Student: The target is an ArnR1-like winged helix-turn-helix domain-containing protein from Archaea: MIFVRARGEDGNESGTSKDEPIRRRSSLEIAADMLEAARKGARKTSIMYRANLSHALLQSYLGVLVGEELLNRSGEPERFHLSEKGSKLLRHLQELKRLERAYNRKLELINELLPPNR

The starting binder is a nanobody, numbered sequentially along its chain: EVQLVESGGGLVQAGGSLRLSCAASGFTGPMPSMTWYRQAPGKEREWVAAISSSGGATYADSVKGRFTISRDNSKNTVYLQMNSLKPEDTAVYYCNVNVLRLNDPPIAYWGQGTQVTVSS

Here is the predicted structure of the unmutated complex.
Amino acid sequence: MIFVRARGEDGNESGTSKDEPIRRRSSLEIAADMLEAARKGARKTSIMYRANLSHALLQSYLGVLVGEELLNRSGEPERFHLSEKGSKLLRHLQELKRLERAYNRKLELINELLPPNR
Amino acid sequence: EVQLVESGGGLVQAGGSLRLSCAASGFTGPMPSMTWYRQAPGKEREWVAAISSSGGATYADSVKGRFTISRDNSKNTVYLQMNSLKPEDTAVYYCNVNVLRLNDPPIAYWGQGTQVTVSS
Repeated sequence: MIFVRARGEDGNESGTSKDEPIRRRSSLEIAADMLEAARKGARKTSIMYRANLSHALLQSYLGVLVGEELLNRSGEPERFHLSEKGSKLLRHLQELKRLERAYNRKLELINELLPPNR
Repeated sequence: EVQLVESGGGLVQAGGSLRLSCAASGFTGPMPSMTWYRQAPGKEREWVAAISSSGGATYADSVKGRFTISRDNSKNTVYLQMNSLKPEDTAVYYCNVNVLRLNDPPIAYWGQGTQVTVSS
């Protein structure tokens, strides 16, 4: 078998009251979801909810995004906003996702034209 | 194994200065962003300052103009210069690194902390 059908999903998942994703998101996908949630400014709890994160995961990811100046924190109560660097990263992450989808679609078309060796 | 070790804490009179260090070991690549937190007795841990991998510094409003964060990548060390210290700066100071991983949640590393006590 020379080609294997590409899958757009990986991993284990379980359902929760927060509608956990069916597949595990990569760390880049989670970062993109958080950056998108903060595009117009957001409180920490809003980011947690919209990006579907536990409190522990939220804190770890915020540590990265704020530490690398991808999100700016300000105000009382605290809000998070995209920085210019964060906006650039979000655009790249969105492009990466489009390229991944295009790659997977191409593999599907190729596999439909080549019968599997089974 | 990643380890973070804080040092430079102590007792100082109000208006004085201290310089904290956070030495990191066990990184196989460039040191990522590093963050200082502090925790006073009976209070929640408070974000103080962060320095990005590119050297950009950010500060909590309560310390702006008094504290300066810096890094020396040749020593894998981050510093917190604390000037014009006030009794309300009394806390255990912790350094923190969060390491982003592609397919797993970030890993958080913490030092054991260094005590800063500012007497009036």

Where do they meet?

Tutor: Mainly along the target helix running from Leu57 to Glu68, with Glu69, Arg73, Ser27 and Leu28 nearby. The binder's CDR1 and CDR2 loops sit by Glu68, while CDR3 reaches from the helix to Ser27. All structures and binding effects here are predicted by computer, not measured. Each trial edits the parent, the best design so far.

Student: The first trial is p.Ser54Glu, in CDR2, where the serine only grazes target Glu69. What happens?

Tutor: It is predicted to strengthen binding, and becomes the parent. Glu54 forms a salt bridge with target Lys85. The pose shifts, costing binder Ser52 its contacts with target Glu69 and binder Asp104 its salt bridge to target Arg24. The new charge pair plausibly outweighs those losses.

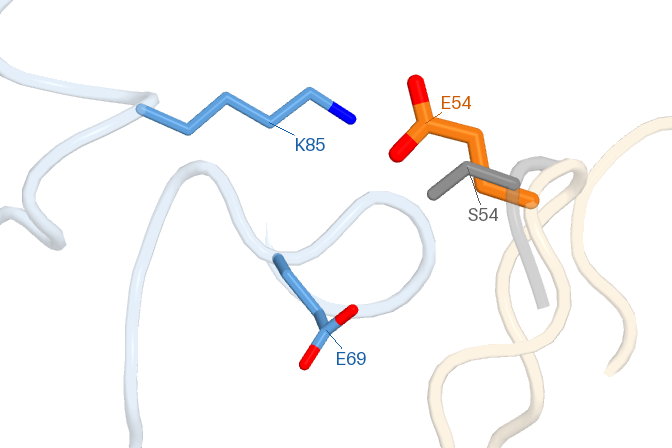
The edit p.Ser54Glu, old side chain gray and new one orange, with target Glu69 and Lys85 in blue. Each close-up shows one of several predicted models, with close polar atoms joined by dashes; only those that persist from model to model count as bonds in the text.

Student: What about p.Ser52Arg + p.Pro106Gly?

Tutor: Ser52 in CDR2 rests against target Glu68, and Pro106 in CDR3 against target Ser60 and Tyr61. The pair is predicted to weaken binding greatly, and no reliable pose emerges. Arginine may be too bulky, or glycine may loosen the loop.

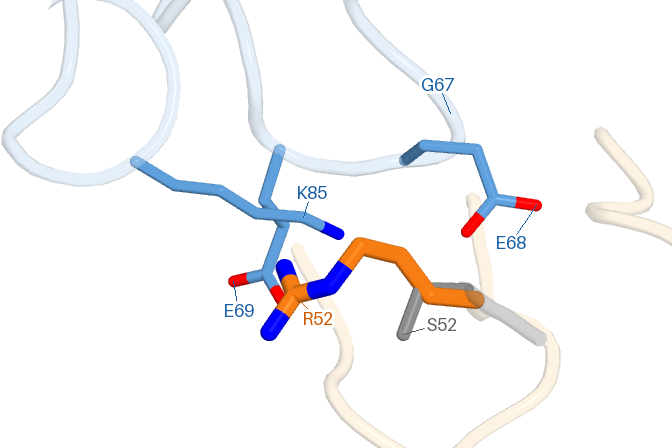
The edit p.Ser52Arg overlaid on the parent's pose, with target Gly67, Glu68, Glu69 and Lys85.

Student: And p.Pro32Val + p.Ser33Gln, in CDR1?

Tutor: Pro32 brushes target Glu68. Ser33 lies against target Gly67 and Glu68, with a backbone hydrogen bond to the latter. Predicted binding weakens sharply. Both positions keep their contacts, although binder Leu102 loses a hydrogen bond to target Ser27. The contacts don't explain so large a drop.

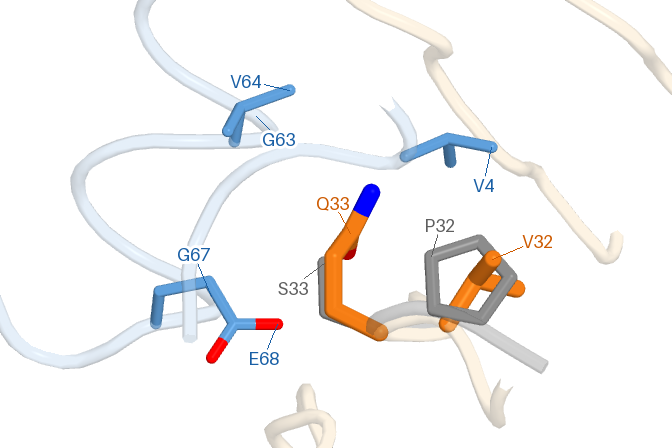
The edits p.Pro32Val + p.Ser33Gln, parent overlaid on the new pose, with target Gly67 and Glu68.

Student: In CDR3, Leu100 contacts target Ser27 and Tyr61. What does p.Leu100Gly do?

Tutor: It is predicted to weaken binding. Gly100 makes no lasting contact and the pose moves. Binder Arg101 loses its hydrogen bond to target Ser27, and Pro105 leaves target Leu57, despite new contacts with target Leu28 and Val64. Removing the side chain probably leaves nonpolar surface uncovered.

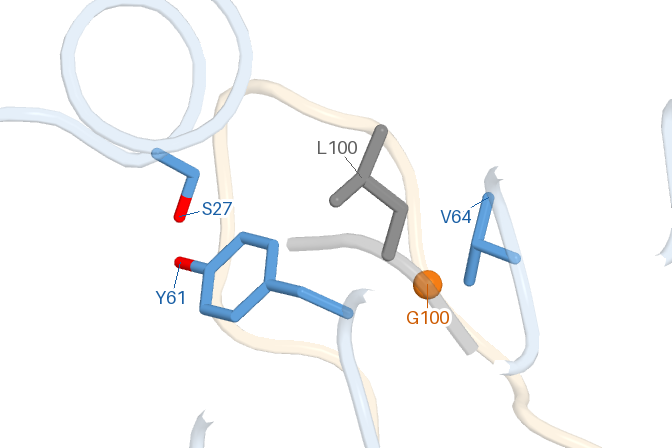
The edit p.Leu100Gly with target Ser27, Tyr61 and Val64.

Student: And p.Leu100Gln, replacing that same leucine?

Tutor: Weaker binding is predicted here too. Gln100 only skims its neighbors. Binder Arg101 and Leu102 lose hydrogen bonds to target Ser27, though Asn103 gains one. A polar amide seems a poor match for the surface around target Tyr61 and Val64.

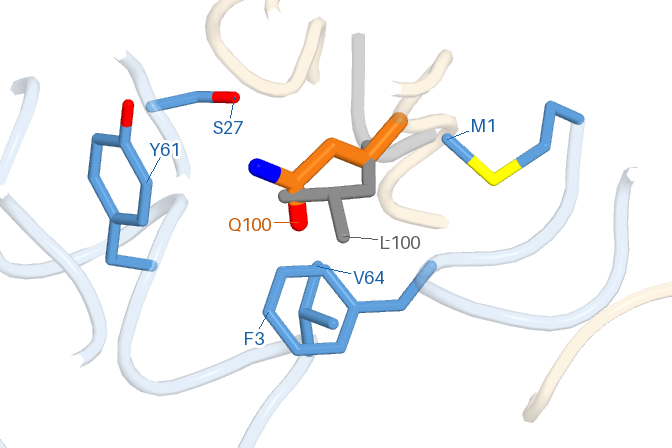
The edit p.Leu100Gln, parent overlaid on the new pose, with target Ser27, Tyr61 and Val64.

Student: Next is p.Ser33Asn + p.Pro105Met.

Tutor: Ser33 sits on target Gly67 and Glu68, and Pro105 in CDR3 on target Leu57. The prediction is far weaker binding, with no trustworthy pose. Crowding at 33 or a less rigid CDR3 could be responsible.

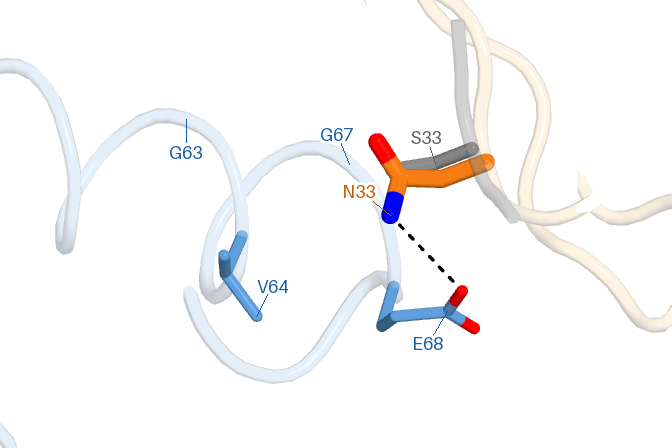
The edit p.Ser33Asn with target Gly63, Val64, Gly67 and Glu68.

Student: How does p.Ser33Thr + p.Gly56Asn fare?

Tutor: It changes the same serine and a CDR2 glycine that lightly touches target Glu69. Together they are predicted to weaken binding severely, and the pose is uncertain. Both add bulk near the target, so either could be the cause.

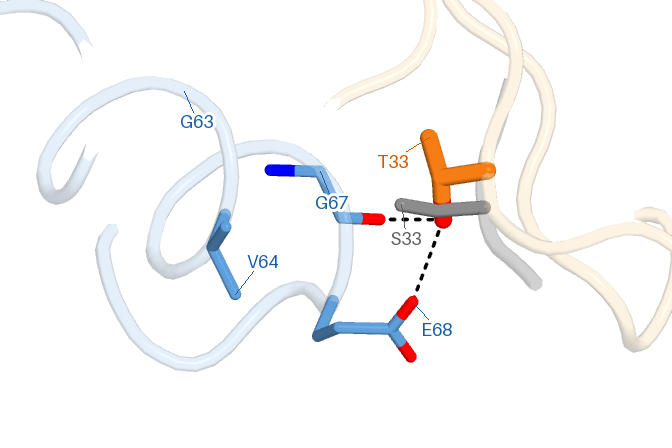
The edit p.Ser33Thr with target Gly63, Val64, Gly67 and Glu68.

Student: Then p.Pro32Glu + p.Pro106Leu?

Tutor: These prolines lie by target Glu68 and against target Ser60 and Tyr61, respectively. Binding is predicted to weaken. Leu106 keeps those contacts, but Glu32 brings negative charge near Glu68. The pose shifts, and binder Leu102 loses its hydrogen bonds to target Ser27, while Asp104 gains one. Repulsion and altered loop shape are both plausible reasons.

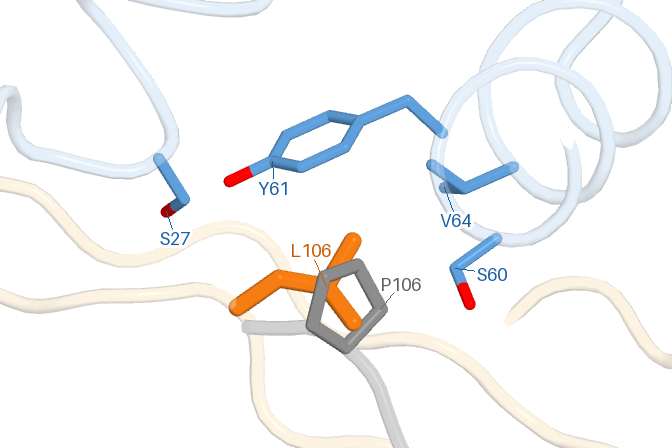
The edit p.Pro106Leu with target Ser27, Ser60, Tyr61 and Val64.

Student: What about p.Ser33Arg alone, at the serine against target Gly67 and Glu68?

Tutor: It is predicted to weaken binding drastically, leaving no dependable pose. Arginine could pair with glutamate in principle, but Gly67 lets the binder come very close to the helix, probably leaving no room for a long side chain.

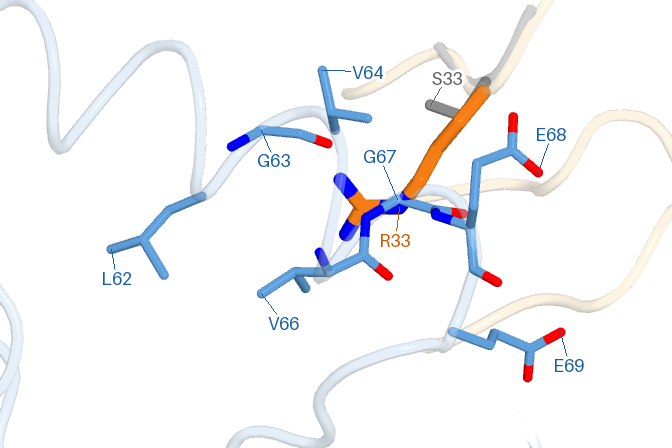
The edit p.Ser33Arg overlaid on the parent's pose, with target Val64, Gly67, Glu68 and Glu69.

Student: And p.Ser52Arg + p.Leu100Ile?

Tutor: Ser52 touches target Glu68, and Leu100 target Ser27 and Tyr61. Much weaker binding is predicted, without a settled pose. Arg52 is suspect because both pairs containing it fare badly, but it is never tried alone.

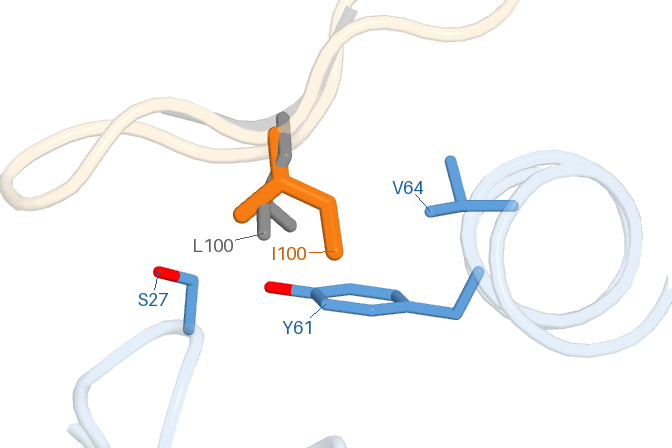
The edit p.Leu100Ile with target Ser27, Tyr61 and Val64.

Student: In CDR3, Leu102 hydrogen-bonds to target Ser27 through its backbone and leans on target Leu28. What does p.Leu102Arg do?

Tutor: Predicted binding is about unchanged, so the parent stays. Arg102 gives up the Leu28 contact and the backbone-to-backbone bond, but still bonds to Ser27. That suggests the leucine side chain is dispensable.

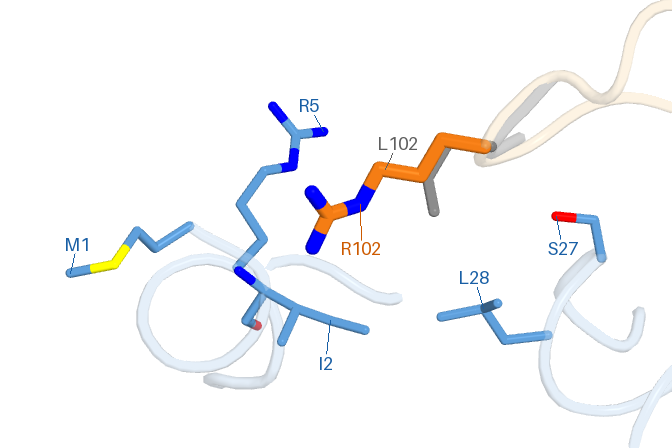
The edit p.Leu102Arg with target Met1, Ile2, Arg5, Ser27 and Leu28.

Student: And p.Gly56Glu, at the glycine beside target Glu69?

Tutor: This is predicted to weaken binding substantially. Glu56 presses against Glu69, and the pose shifts. Like charges probably repel here, and the added bulk may also matter.

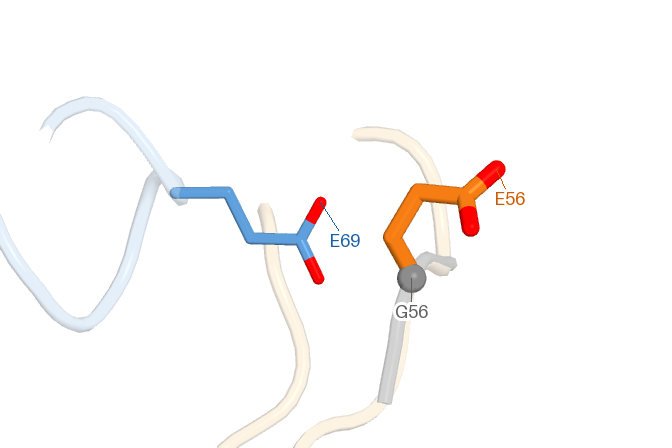
The edit p.Gly56Glu with target Glu69.

Student: What about p.Ser33Ala + p.Met34Val?

Tutor: Ser33 contacts target Gly67 and Glu68, while Met34 has no persistent contact. The pair is predicted to strengthen binding and becomes the parent. Ala33 keeps the serine's contacts, including the backbone bond, and Val34 stays off the target. Alanine may fit the tight space better, or valine may support the loop. This trial can't separate them.

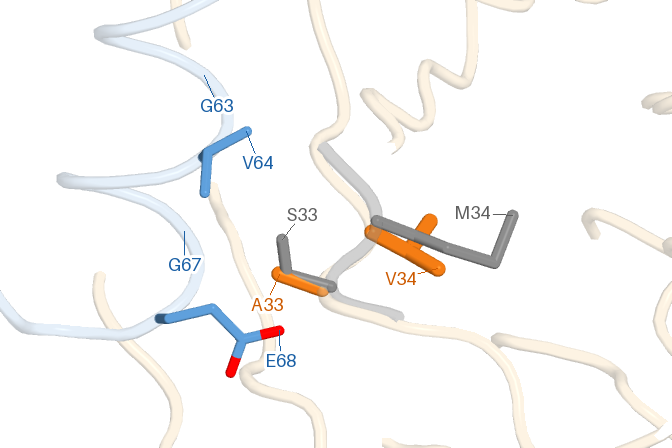
The edits p.Ser33Ala + p.Met34Val with target Gly63, Val64, Gly67 and Glu68.

Student: How about p.Leu100Ala + p.Leu102Pro?

Tutor: Leu100 now lies against target Tyr61 and Val64, and Leu102 still holds target Ser27 and Leu28. Little change in binding is predicted, and the parent remains. Ala100 keeps Val64, Pro102 keeps a bond to Ser27, and binder Pro106 gains contact with Val64. Even a small nonpolar residue may suffice at 100, at least alongside this proline.

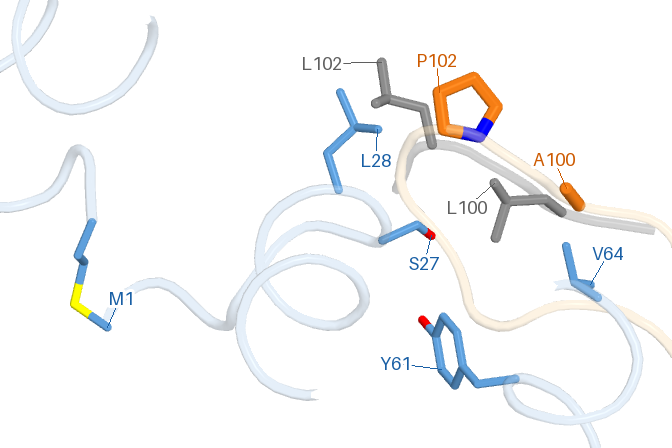
The edits p.Leu100Ala + p.Leu102Pro with target Ser27, Leu28, Tyr61 and Val64.

Student: And p.Leu100Phe + p.Leu102Val, replacing those same leucines?

Tutor: They are predicted to strengthen binding, giving a new parent. Phe100 contacts target Ser27, Leu28 and Val64, while Val102 retains Leu28 and the backbone-to-backbone bond with Ser27. Binder Asn103 reaches target Ala6, Asp104 bonds to Ser27, and Pro106 meets Val64. The ring may fill the space between the helices better, though neither edit is tested alone.

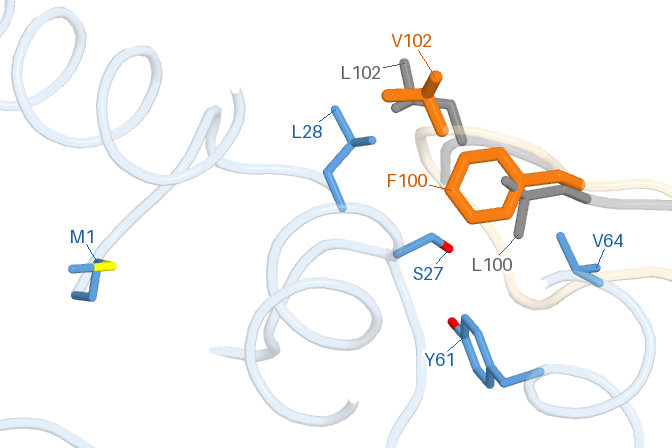
The edits p.Leu100Phe + p.Leu102Val with target Ser27, Leu28, Tyr61 and Val64.

Student: What does p.Ser52Gln + p.Pro106Phe do?

Tutor: Ser52 rests on target Glu68, and Pro106 on target Ser60, Tyr61 and Val64. A steep loss of binding is predicted, with no credible pose. Either larger side chain could crowd the interface.

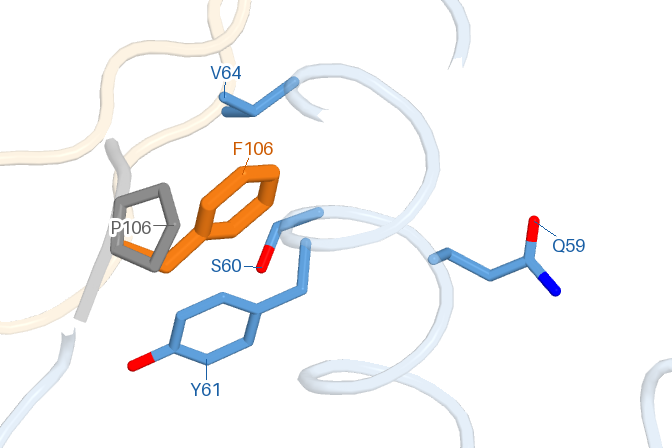
The edit p.Pro106Phe overlaid on the parent's pose, with target Gln59, Ser60, Tyr61 and Val64.

Student: And p.Glu54Val + p.Asn103Phe?

Tutor: Glu54 makes the salt bridge to target Lys85, and Asn103 in CDR3 touches target Ala6. Predicted binding stays about level, so the parent is kept. Val54 loses hold of the target, while Phe103 settles against target Met1 and Ile2. New nonpolar contact may offset the lost bridge, or the bridge may matter little by now.

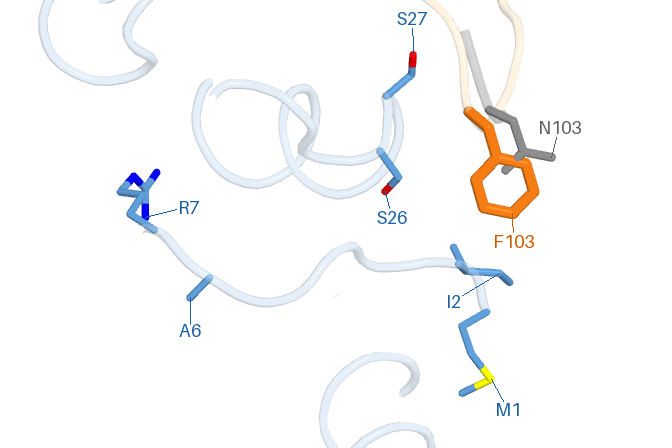
The edit p.Asn103Phe with target Met1, Ile2, Ala6 and Arg7.

Student: What about p.Pro106Tyr, at the proline against target Ser60, Tyr61 and Val64?

Tutor: On its own, it is predicted to weaken binding greatly, and no convincing pose is found. Proline's compact, rigid ring probably both fits the helix and shapes CDR3, consistent with the poor showing of every variant that replaces it.

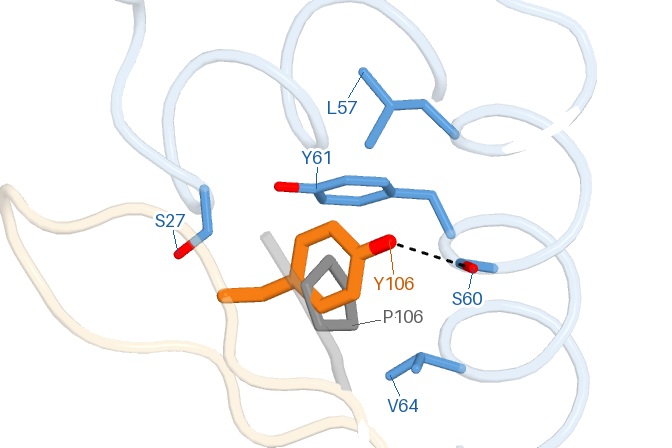
The edit p.Pro106Tyr with target Leu57, Ser60, Tyr61 and Val64.

Student: Which design is best overall?

Tutor: The one carrying p.Ser33Ala + p.Met34Val + p.Ser54Glu + p.Leu100Phe + p.Leu102Val. It has a confidently modelled interface and is predicted to bind far more strongly than the starting nanobody.

Its sequence is: EVQLVESGGGLVQAGGSLRLSCAASGFTGPMPAVTWYRQAPGKEREWVAAISSEGGATYADSVKGRFTISRDNSKNTVYLQMNSLKPEDTAVYYCNVNVFRVNDPPIAYWGQGTQVTVSS

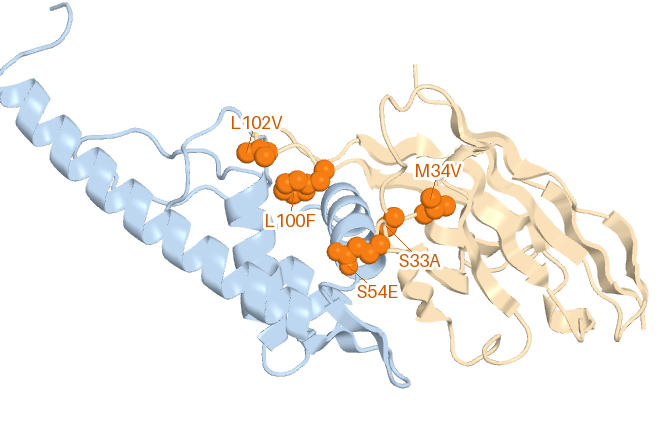
The final complex, target pale blue and binder pale orange, with side chains that differ from the start as orange spheres.

Student: So what does this target want from a binder?

Tutor: The predictions favor small residues facing target Gly67, Glu68 and Glu69: binder Ala33, Ser52 and Gly56, with Ser53 hydrogen-bonding to Glu68. Glutamate at 54 can pair with target Lys85, though it appears replaceable. Framework Trp47, never edited, covers target Val66 and Arg73.

In CDR3, they favor a nonpolar residue at 100 against target Val64, with phenylalanine, alongside Val102, doing best. Binder Pro105 and Pro106 lie along the target helix, and the loop's backbone bonds to target Ser27, while the side chains at 102 and 103 seem more forgiving.

They disfavor bulk at 33, glycine or glutamine at 100, replacing Pro106, and glutamate at 56 beside target Glu69. Larger residues at 52 and acid at 32 also look risky, although that evidence comes only from paired edits.